User: The target is an acetyltransferase from Pseudomonadota.

Target sequence: MNNQPIVVPNGLLIIGFGGHARSVADVALSIGVKSLCFIDENARDGEEFCSFPVKKMFDFDLGADWAAFPASGDNHKRAQQFQWLQSRFIPIATLISSRATIGVGSVIGAGSFIGHHAHIGPMAEIGTGCIINTGAIVEHECVIEEFCHVSVGSTIAGRSTLGARGFIGAGATVIDAITIVSDVTIGAGGCVPRHLTESGVYTGVPVRRVRR

Starting minibinder: MKKDYTISFGPHEFEGFKLEVWQLKDGRVAILLFKKEKGKFKLKKTIIKSSDVTLKEIMKEFKEFVEENK

Here is the predicted structure of the unmutated complex.
């Protein structure tokens, strides 16, 4: 349906300067974005990344063909960044590495990041503000709800659903036809062989809910 | 020219309002402005711009629409 951007951003305002923000910058530069600016309250005076400025505050006018990008790796913080950009009517980019593979019929929500070598299977639906990170696989007909993070090298097999603000840790696996409710964290290398109906942190092979 | 998904500006939603941006077959840009009514987004306004419209201009139209329809 929404089959193209009409104006390709010339510059990108990246909200945050953590590890994910650096990955965002790398993908943006690799696909031809010409100018970057990072906003991070912890920026040092004169700080730069690849000769692009890192500033403490967004207190200037954004250029006519600039978009912004919420780049926190933390799902809740990224949602706050997205909301803030929306409330200011700042256009929000969707970033997809040219080295990702995107299946026919899939939909990718606004403000999402699809990293290098990620695969989005056919007819999959990726929600608003998601991170599908380097080498992650989201297979056919999956539904990834808003502000999820499917981390590096992880796999969600077909027809599975990840509820809002879900985190699938590095190298973890979710089998096919699994529903995971909102606000679930799967630890690195975890294996999810069944539905998860309670929010919380799950680890292991197979995953178990972590006792507090 | 390959239409790919490397970088894009997609739908924007704010407080029960939605913006969609479409390119028409002749290259012009359609700005579709929606308001949520009875749980569904209803198309309320369509603005047609030349292919040279900027992101800033598109967002200005959305902001004005939201302010006029609160």
């Amino acid at each position: 349906m929404n089959n193209q951007p009409i104006v390709v951003p010339n510059g990108l305002l990246i909200i945050g300067f953590g590890g994910h923000a650096r990955s965002v910058a790398d993908v943006a530069l690799s696909i031809g974005v010409k100018s970057l600016c990072f906003i991070d309250e912890n920026a040092r005076d004169g700080e730069e990344f690849c000769s692009f400025p890192v500033k403490k505050m967004f207190d200037f006018d954004l250029g006519a063909d600039w978009a912004a990008f919420p780049a926190s790796g933390d799902n809740h913080k990224r949602a706050q960044q997205f909301q803030w950009l929306q409330s200011r009517f700042i256009p929000i980019a969707t970033l997809i590495s040219s080295r990702a593979t995107i299946g026919v019929g899939s939909v990718i929500g606004a403000g999402s990041f699809i990293g290098h070598h990620a695969h989005i299977g056919p007819m999959a639906e990726i929600g608003t503000g998601c991170i599908i990170n380097t080498g992650a696989i989201v297979e056919h007909e999956c539904v990834i709800e808003e502000f999820c993070h499917v981390s590096v090298g992880s796999t969600i097999a077909g027809r599975s659903t990840l509820g809002a603000r879900g985190f699938i840790g590095a190298g973890a696996t979710v089998i096919d036809a699994i529903t995971i409710v909102s606000d679930v964290t799967i630890g690195a290398g975890g294996c999810v062989p069944r539905h998860l109906t309670e929010s919380g942190v799950y680890t292991g092979v197979p995953v178990r809910r972590v006792r507090r | 020219m390959k239409k790919d998904y490397t970088i894009s500006f997609g739908p924007h939603e704010f407080e029960g309002f939605k913006l969609e941006v479409w390119q028409l077959k002749d290259g012009r840009v359609a700005i579709l402005l929606f308001k949520k009514e009875k749980g569904k987004f209803k198309l309320k306004k369509t603005i047609i711009k030349s292919s040279d419209v900027t992101l800033k201009e598109i967002m200005k139209e959305f902001k004005e629409f939201v302010e006029e329809n609160k």

All structures and binding outcomes here are computed predictions, not measurements.

The first design makes the binder changes Y5->R, F14->Y and V21->A. Loop residue Y5 rests on target I96. In the strands, F14 lies against target Q86, S87 and F89, and V21 grazes target I6. Is affinity predicted to rise or fall?

Model: It is predicted to rise, and this becomes the baseline. R5 only grazes target I96, while Y14 and A21 keep the same partners. Binder H12 moves from target Q86 to P91 and hydrogen-bonds to the I92 backbone. That may help, but no single change can take the credit.

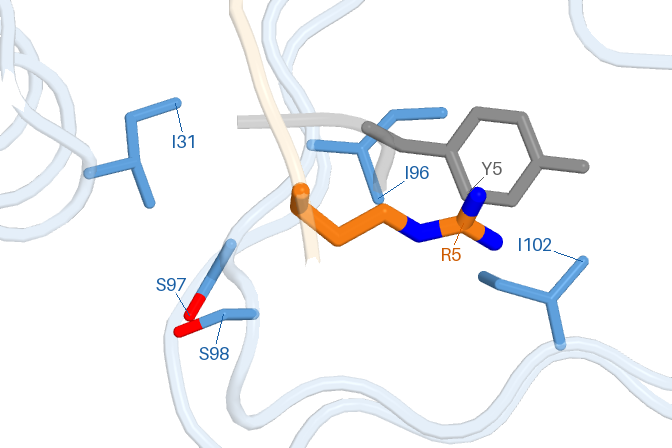
Y5->R near target I31 and I96, with the old binder overlaid on the new pose, the old side chain gray, the new orange and the target blue. The close-ups each come from a single predicted structure, whose polar contacts are dashed; only those that persist from model to model count as bonds in the text.

User: Binder loop residue F9 touches target I6 and P91 and shares a backbone hydrogen bond with I6; strand residue L24 has no lasting contact. With F9->N and L24->F, is predicted binding up, down or flat?

Model: Down. The binder shifts, N9 keeps only its packing against target I6, and binder H12 loses its bond to target I92. A small polar amide probably covers this nonpolar patch less well than a ring, though L24->F may contribute.

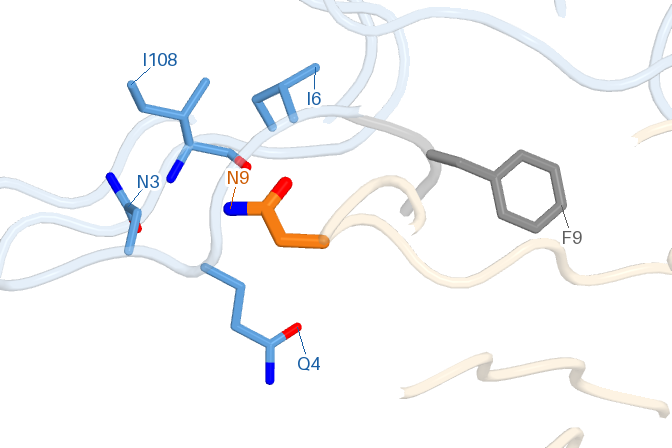
F9->N near target Q4 and I6, with the old binder overlaid on the new pose.

User: L55, in the binder's helix, touches target V8, D65 and P91, and its backbone hydrogen-bonds to A64 and D65. What is the expected outcome of L55->I?

Model: Probably diminished binding. I55 keeps the backbone bonds but trades target V8 for P9, and binder H12 loses its P91 contact and I92 bond. Isoleucine is similarly hydrophobic, so the likely problem is shape: it branches closer to the backbone.

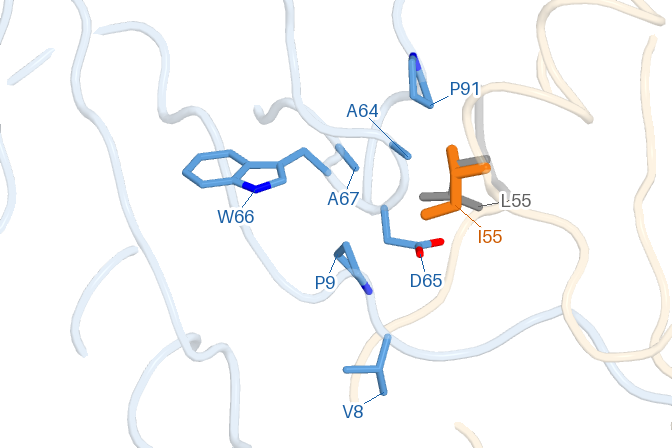
L55->I among target V8, P9, D65 and P91.

User: In the binder's loop, D4 has no regular partner and R5 grazes target I96. Do D4->S and R5->N, with L55->H beside target P91, improve predicted affinity?

Model: No, predicted affinity drops. In a shifted pose, H55 meets target V7, A67, P91 and A93, but its backbone bonds to A64 and D65 are gone. A polar ring may sit poorly in leucine's place, though its effect is not isolated.

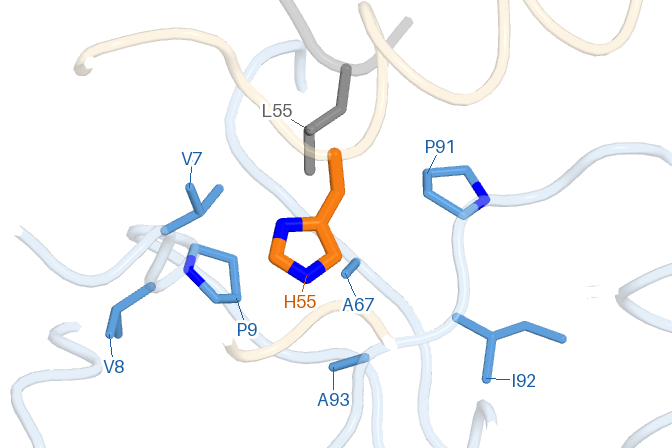
L55->H among target V7, A67, P91 and A93.

User: Binder T6 brushes target V7 and I31, and T54 rests on target A64 and D65. Do the loop changes D4->V, T6->Q and T54->S make the modelled binder stickier?

Model: No, it is predicted to be about equally sticky, so the baseline stays. Q6 contacts target I31 and S98 and bonds backbone to backbone with I96. S54 loses target D65, V4 has no steady partner, and binder W22 and Q23 lose contacts with target P5 and Q4. Gains and losses may cancel.

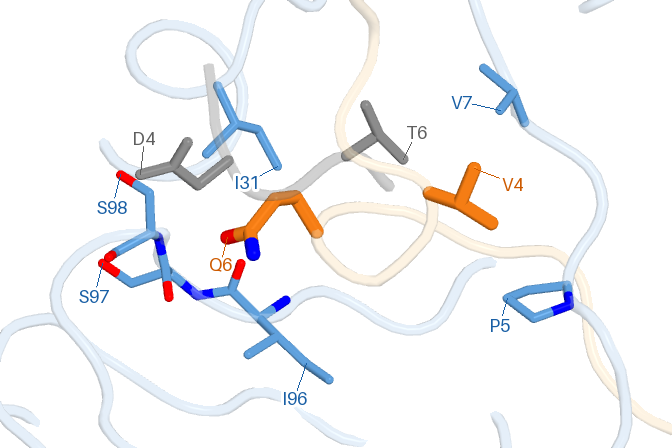
T6->Q and D4->V with target I31, I96 and S98.

User: Should R5->E, F9->D and L55->G count as a predicted gain of binding? R5 skims target I96, while F9 and L55 both touch target P91.

Model: No, the prediction is a large loss. No reliable bound arrangement emerges, so there are no new contacts to describe. Removing two hydrophobic side chains plausibly uncovers target P91, and glycine may also loosen the binder's helix.

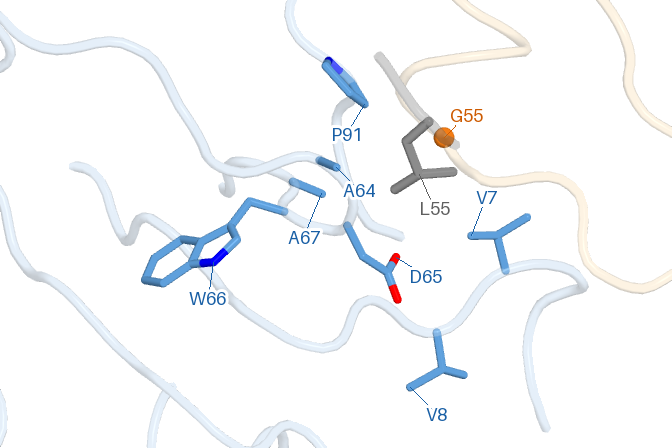
L55->G with target V8, A64, D65 and P91.

User: Binder loop residue I7 nestles among target V8, I31, V33, A93 and L95. Strand residue H12 touches target P91 and I92, bonding to the latter's backbone. Does a design with I7->Y and H12->F gain or lose predicted affinity?

Model: It gains predicted affinity and becomes the baseline. The binder repositions, leaving Y7 only brushing target P5 and V7, while F12 spreads over target Q86, F89, I90, P91 and I92. That broad packing may outweigh the lost hydrogen bond, although the two changes are not separated.

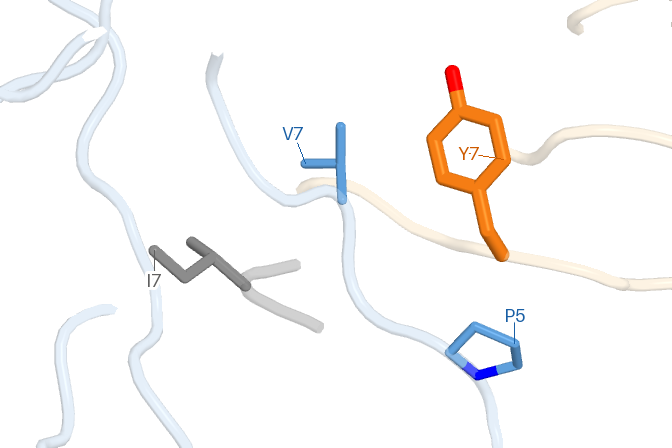
I7->Y near target P5 and V7, with the old binder overlaid on the new pose.

User: Binder R5 now has no stable contact. In the strand, E13's backbone bonds to target Q86, and Y14 covers target Q86, S87 and F89. Up, down or flat: what is predicted for R5->V, E13->Y and Y14->I?

Model: Down, by a lot. V5 stays unengaged and Y13 keeps the backbone bond, but the pose moves, I14 loses target S87, and binder F12 loses target P91. Position 14 may need a flat ring against the target's helix, though the other changes could matter too.

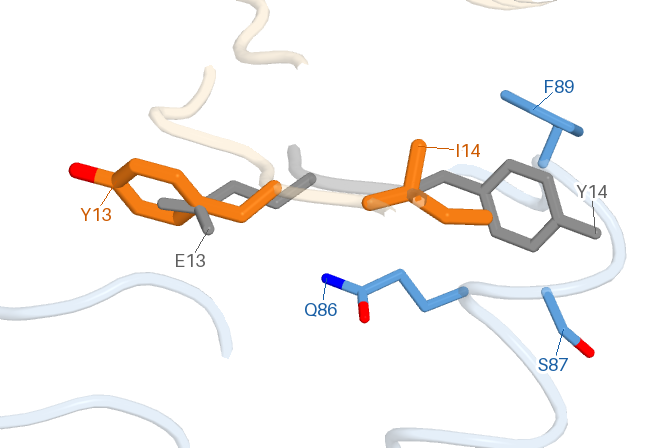
Y14->I and E13->Y beside target Q86, S87 and F89.

User: What is expected from R5->T, E13->Y and L55->Y? Binder E13 has that bond to target Q86, and L55 now sits against target P9, D65 and P91.

Model: Probably much weaker binding, with no dependable placement of the binder. Tyrosine may be too bulky at position 55, but E13->Y also appears in the previous design and cannot be cleared.

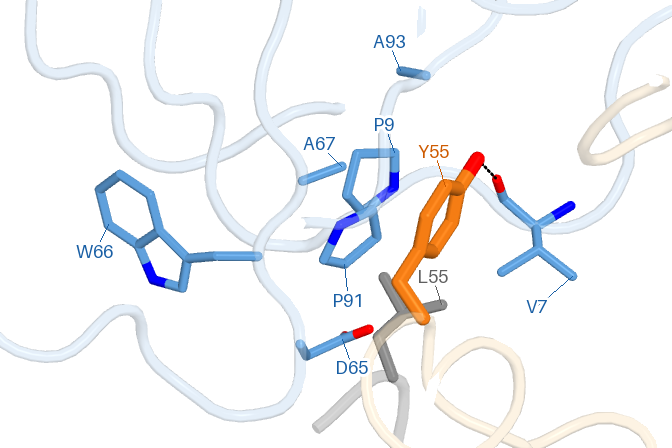
L55->Y with target P9, D65 and P91.

User: Binder F12 lies across target Q86 and F89 through I92. Could you tell me whether F12->Y alone improves computed affinity?

Model: No, computed affinity drops. Y12 hydrogen-bonds to the target's I90 backbone and still touches Q86 and I92, but the binder shifts and the ring stops packing against F89, I90 and P91. Accommodating the hydroxyl seems to cost more than the bond returns.

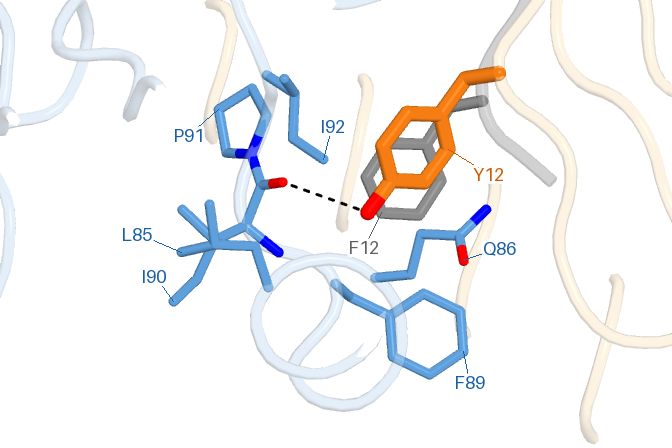
F12->Y among target Q86, F89, I90, P91 and I92.

User: Are R5->K, Y14->F and L55->P predicted to make the binder stickier? Y14 covers target Q86, S87 and F89, and L55's backbone bonds to target A64 and D65.

Model: No, far less sticky in the prediction. K5 remains unengaged and F14 keeps the same partners. P55 touches target D65 and P91 in an altered pose, but both backbone bonds vanish. Proline is the likeliest cause, since it has no backbone NH to donate.

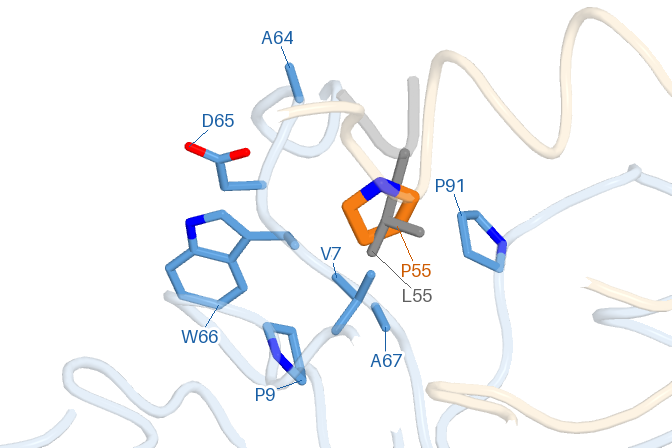
L55->P beside target A64, D65 and P91.

User: Binder F9 now touches target V7 and P91, and L55 also meets P91. Should F9->Y with L55->V be considered a predicted gain?

Model: No, predicted binding falls sharply, and the binder's position is uncertain. Valine may be too short, or the added hydroxyl may suit the nonpolar patch poorly; no contacts are available to decide.

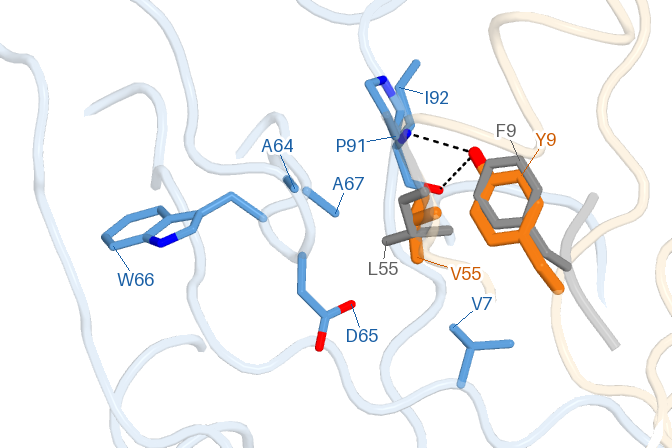
L55->V and F9->Y with target V7, D65 and P91.

User: K56, in the binder's helix, leans on target A64 and shares a backbone hydrogen bond with it. Tell me whether K56->R gains or loses modelled affinity.

Model: It gains modelled affinity and is carried forward as the baseline. The pose adjusts, and R56 keeps both interactions while adding a hydrogen bond to the backbone of target L62. Arginine's longer reach and multiple donors probably make that bond easier to form.

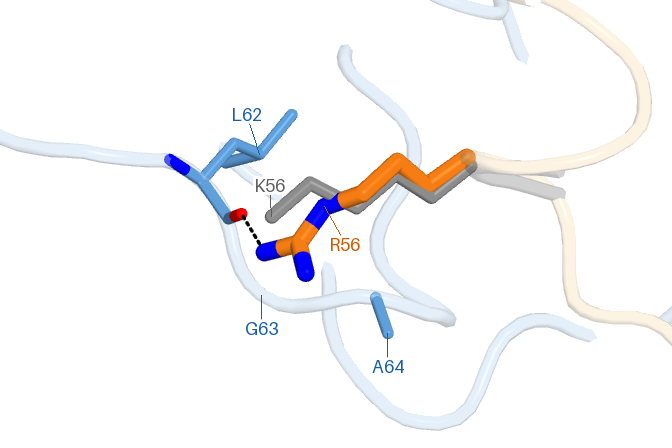
K56->R beside target L62, G63 and A64.

User: Binder L55 now contacts target D65 and P91, with its backbone bonds intact, while helix residues K60 and E64 have no lasting partners. Is predicted binding up, down or flat with L55->I, K60->Q and E64->D?

Model: Far down. I55 keeps those interactions and adds target P9, Q60 and D64 stay unengaged, and binder F12 loses target I90. The contacts do not explain so large a drop.

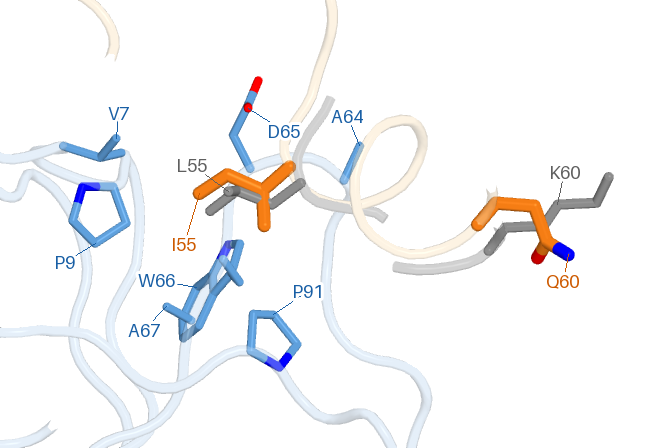
L55->I and K60->Q with target P9, D65 and P91.

User: In the binder's loops, T6 now touches target Q4 and D52 has no regular contact. What is the expected outcome of T6->Q, D52->N and L55->I?

Model: Probably greatly diminished binding. The binder moves, Q6 merely skims target N3, Q4 and P5, and N52 finds no partner. I55 gains target P9 but loses the A64 bond and D65 packing, which may unseat the start of the binder's helix.

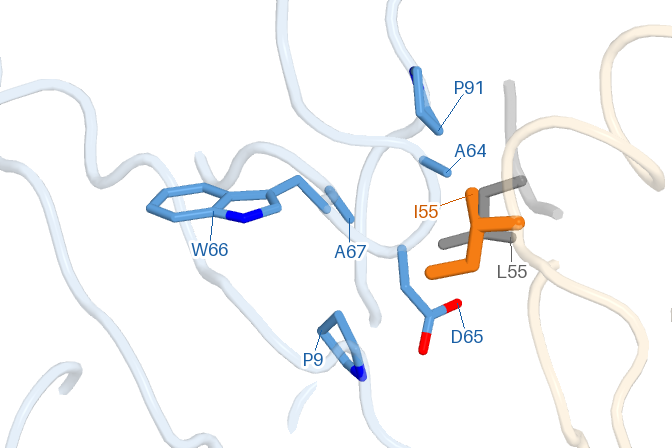
L55->I near target P9, A64, D65 and P91.

User: Does predicted affinity improve if T6->Q and L55->I, at those contacts with target Q4 and P91, come with E64->D instead?

Model: No, predicted affinity drops steeply. Q6 grazes target I96, I55 keeps its backbone bonds, and D64 is unengaged. As the pose changes, binder Y14 loses target S87 and binder V66 loses target F89, suggesting a poorer fit on that side.

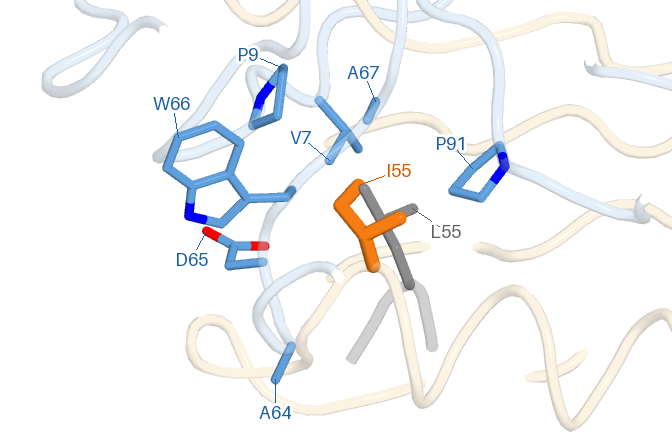
L55->I with target V7, P9, D65 and P91.

User: Binder loop residue S50 has no stable contact. Is S50->G, with L55->I beside target D65 and P91, expected to make the binder stickier?

Model: No, it is expected to be much less sticky. G50 gains no partner, I55 loses its bond to target D65, and the shifted binder again gives up those Y14 and V66 contacts. The recurring L55->I is the natural suspect, though it is not isolated on this baseline.

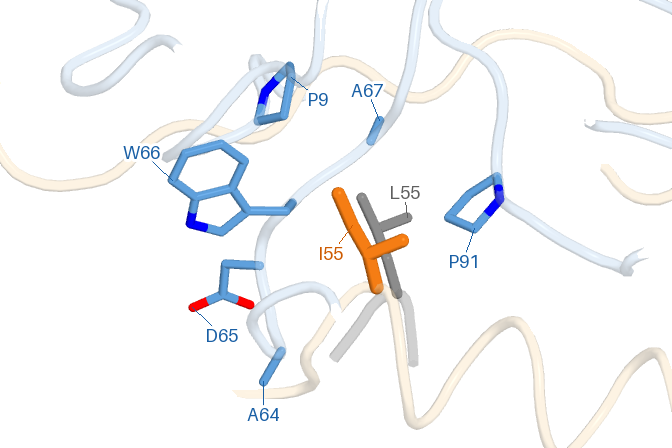
L55->I among target P9, A64, D65 and P91.

User: Should L55->A alone, replacing the side chain against target D65 and P91, count as a predicted gain of binding?

Model: No, it brings a large predicted loss, with no trustworthy pose. Alanine suits helices and can make the same backbone bonds, so leucine's nonpolar bulk is probably what is missing.

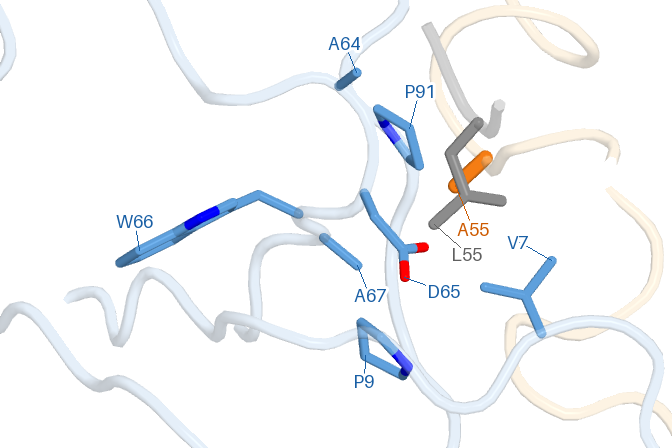
L55->A with target P9, A64, D65 and P91.

User: Which design comes out best overall?

Model: The one carrying Y5->R, I7->Y, H12->F, F14->Y, V21->A and K56->R. It is predicted to bind far better than the start, and its interface is modelled with confidence.

Its sequence: MKKDRTYSFGPFEYEGFKLEAWQLKDGRVAILLFKKEKGKFKLKKTIIKSSDVTLREIMKEFKEFVEENK

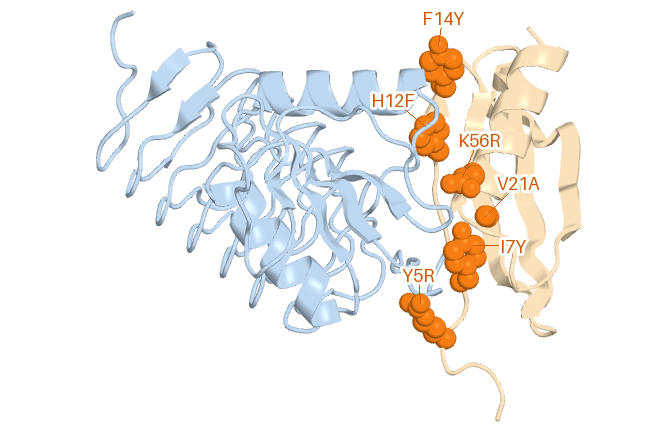
The whole final complex, with the target pale blue, the binder pale orange and side chains that differ from the start as orange spheres.

User: What does this target want from a binder?

Model: The predictions favor hydrophobic cover over target F89 and P91. Binder F9, F12 and Y14 supply rings, while L55, M59, F62, K63 and V66 pack in from the helix. Phenylalanine beats tyrosine at position 12. The case for F9 and an aromatic residue at 14 is less direct, resting on combined changes.

They also favor hydrogen bonds around that patch: from the backbones of binder S8, E13 and Q23 to target V7, Q86 and Q4, and from the start of the binder's helix to target A64 and D65. Arginine does better than lysine at binder position 56, where it reaches the backbone of target L62.

Above all, the predictions favor keeping leucine at binder position 55. Every design that replaces it fares worse, including isoleucine and alanine on their own. They argue against shrinking or reshaping that side chain, and against adding polar groups at binder positions 9 and 12 at the expense of nonpolar packing.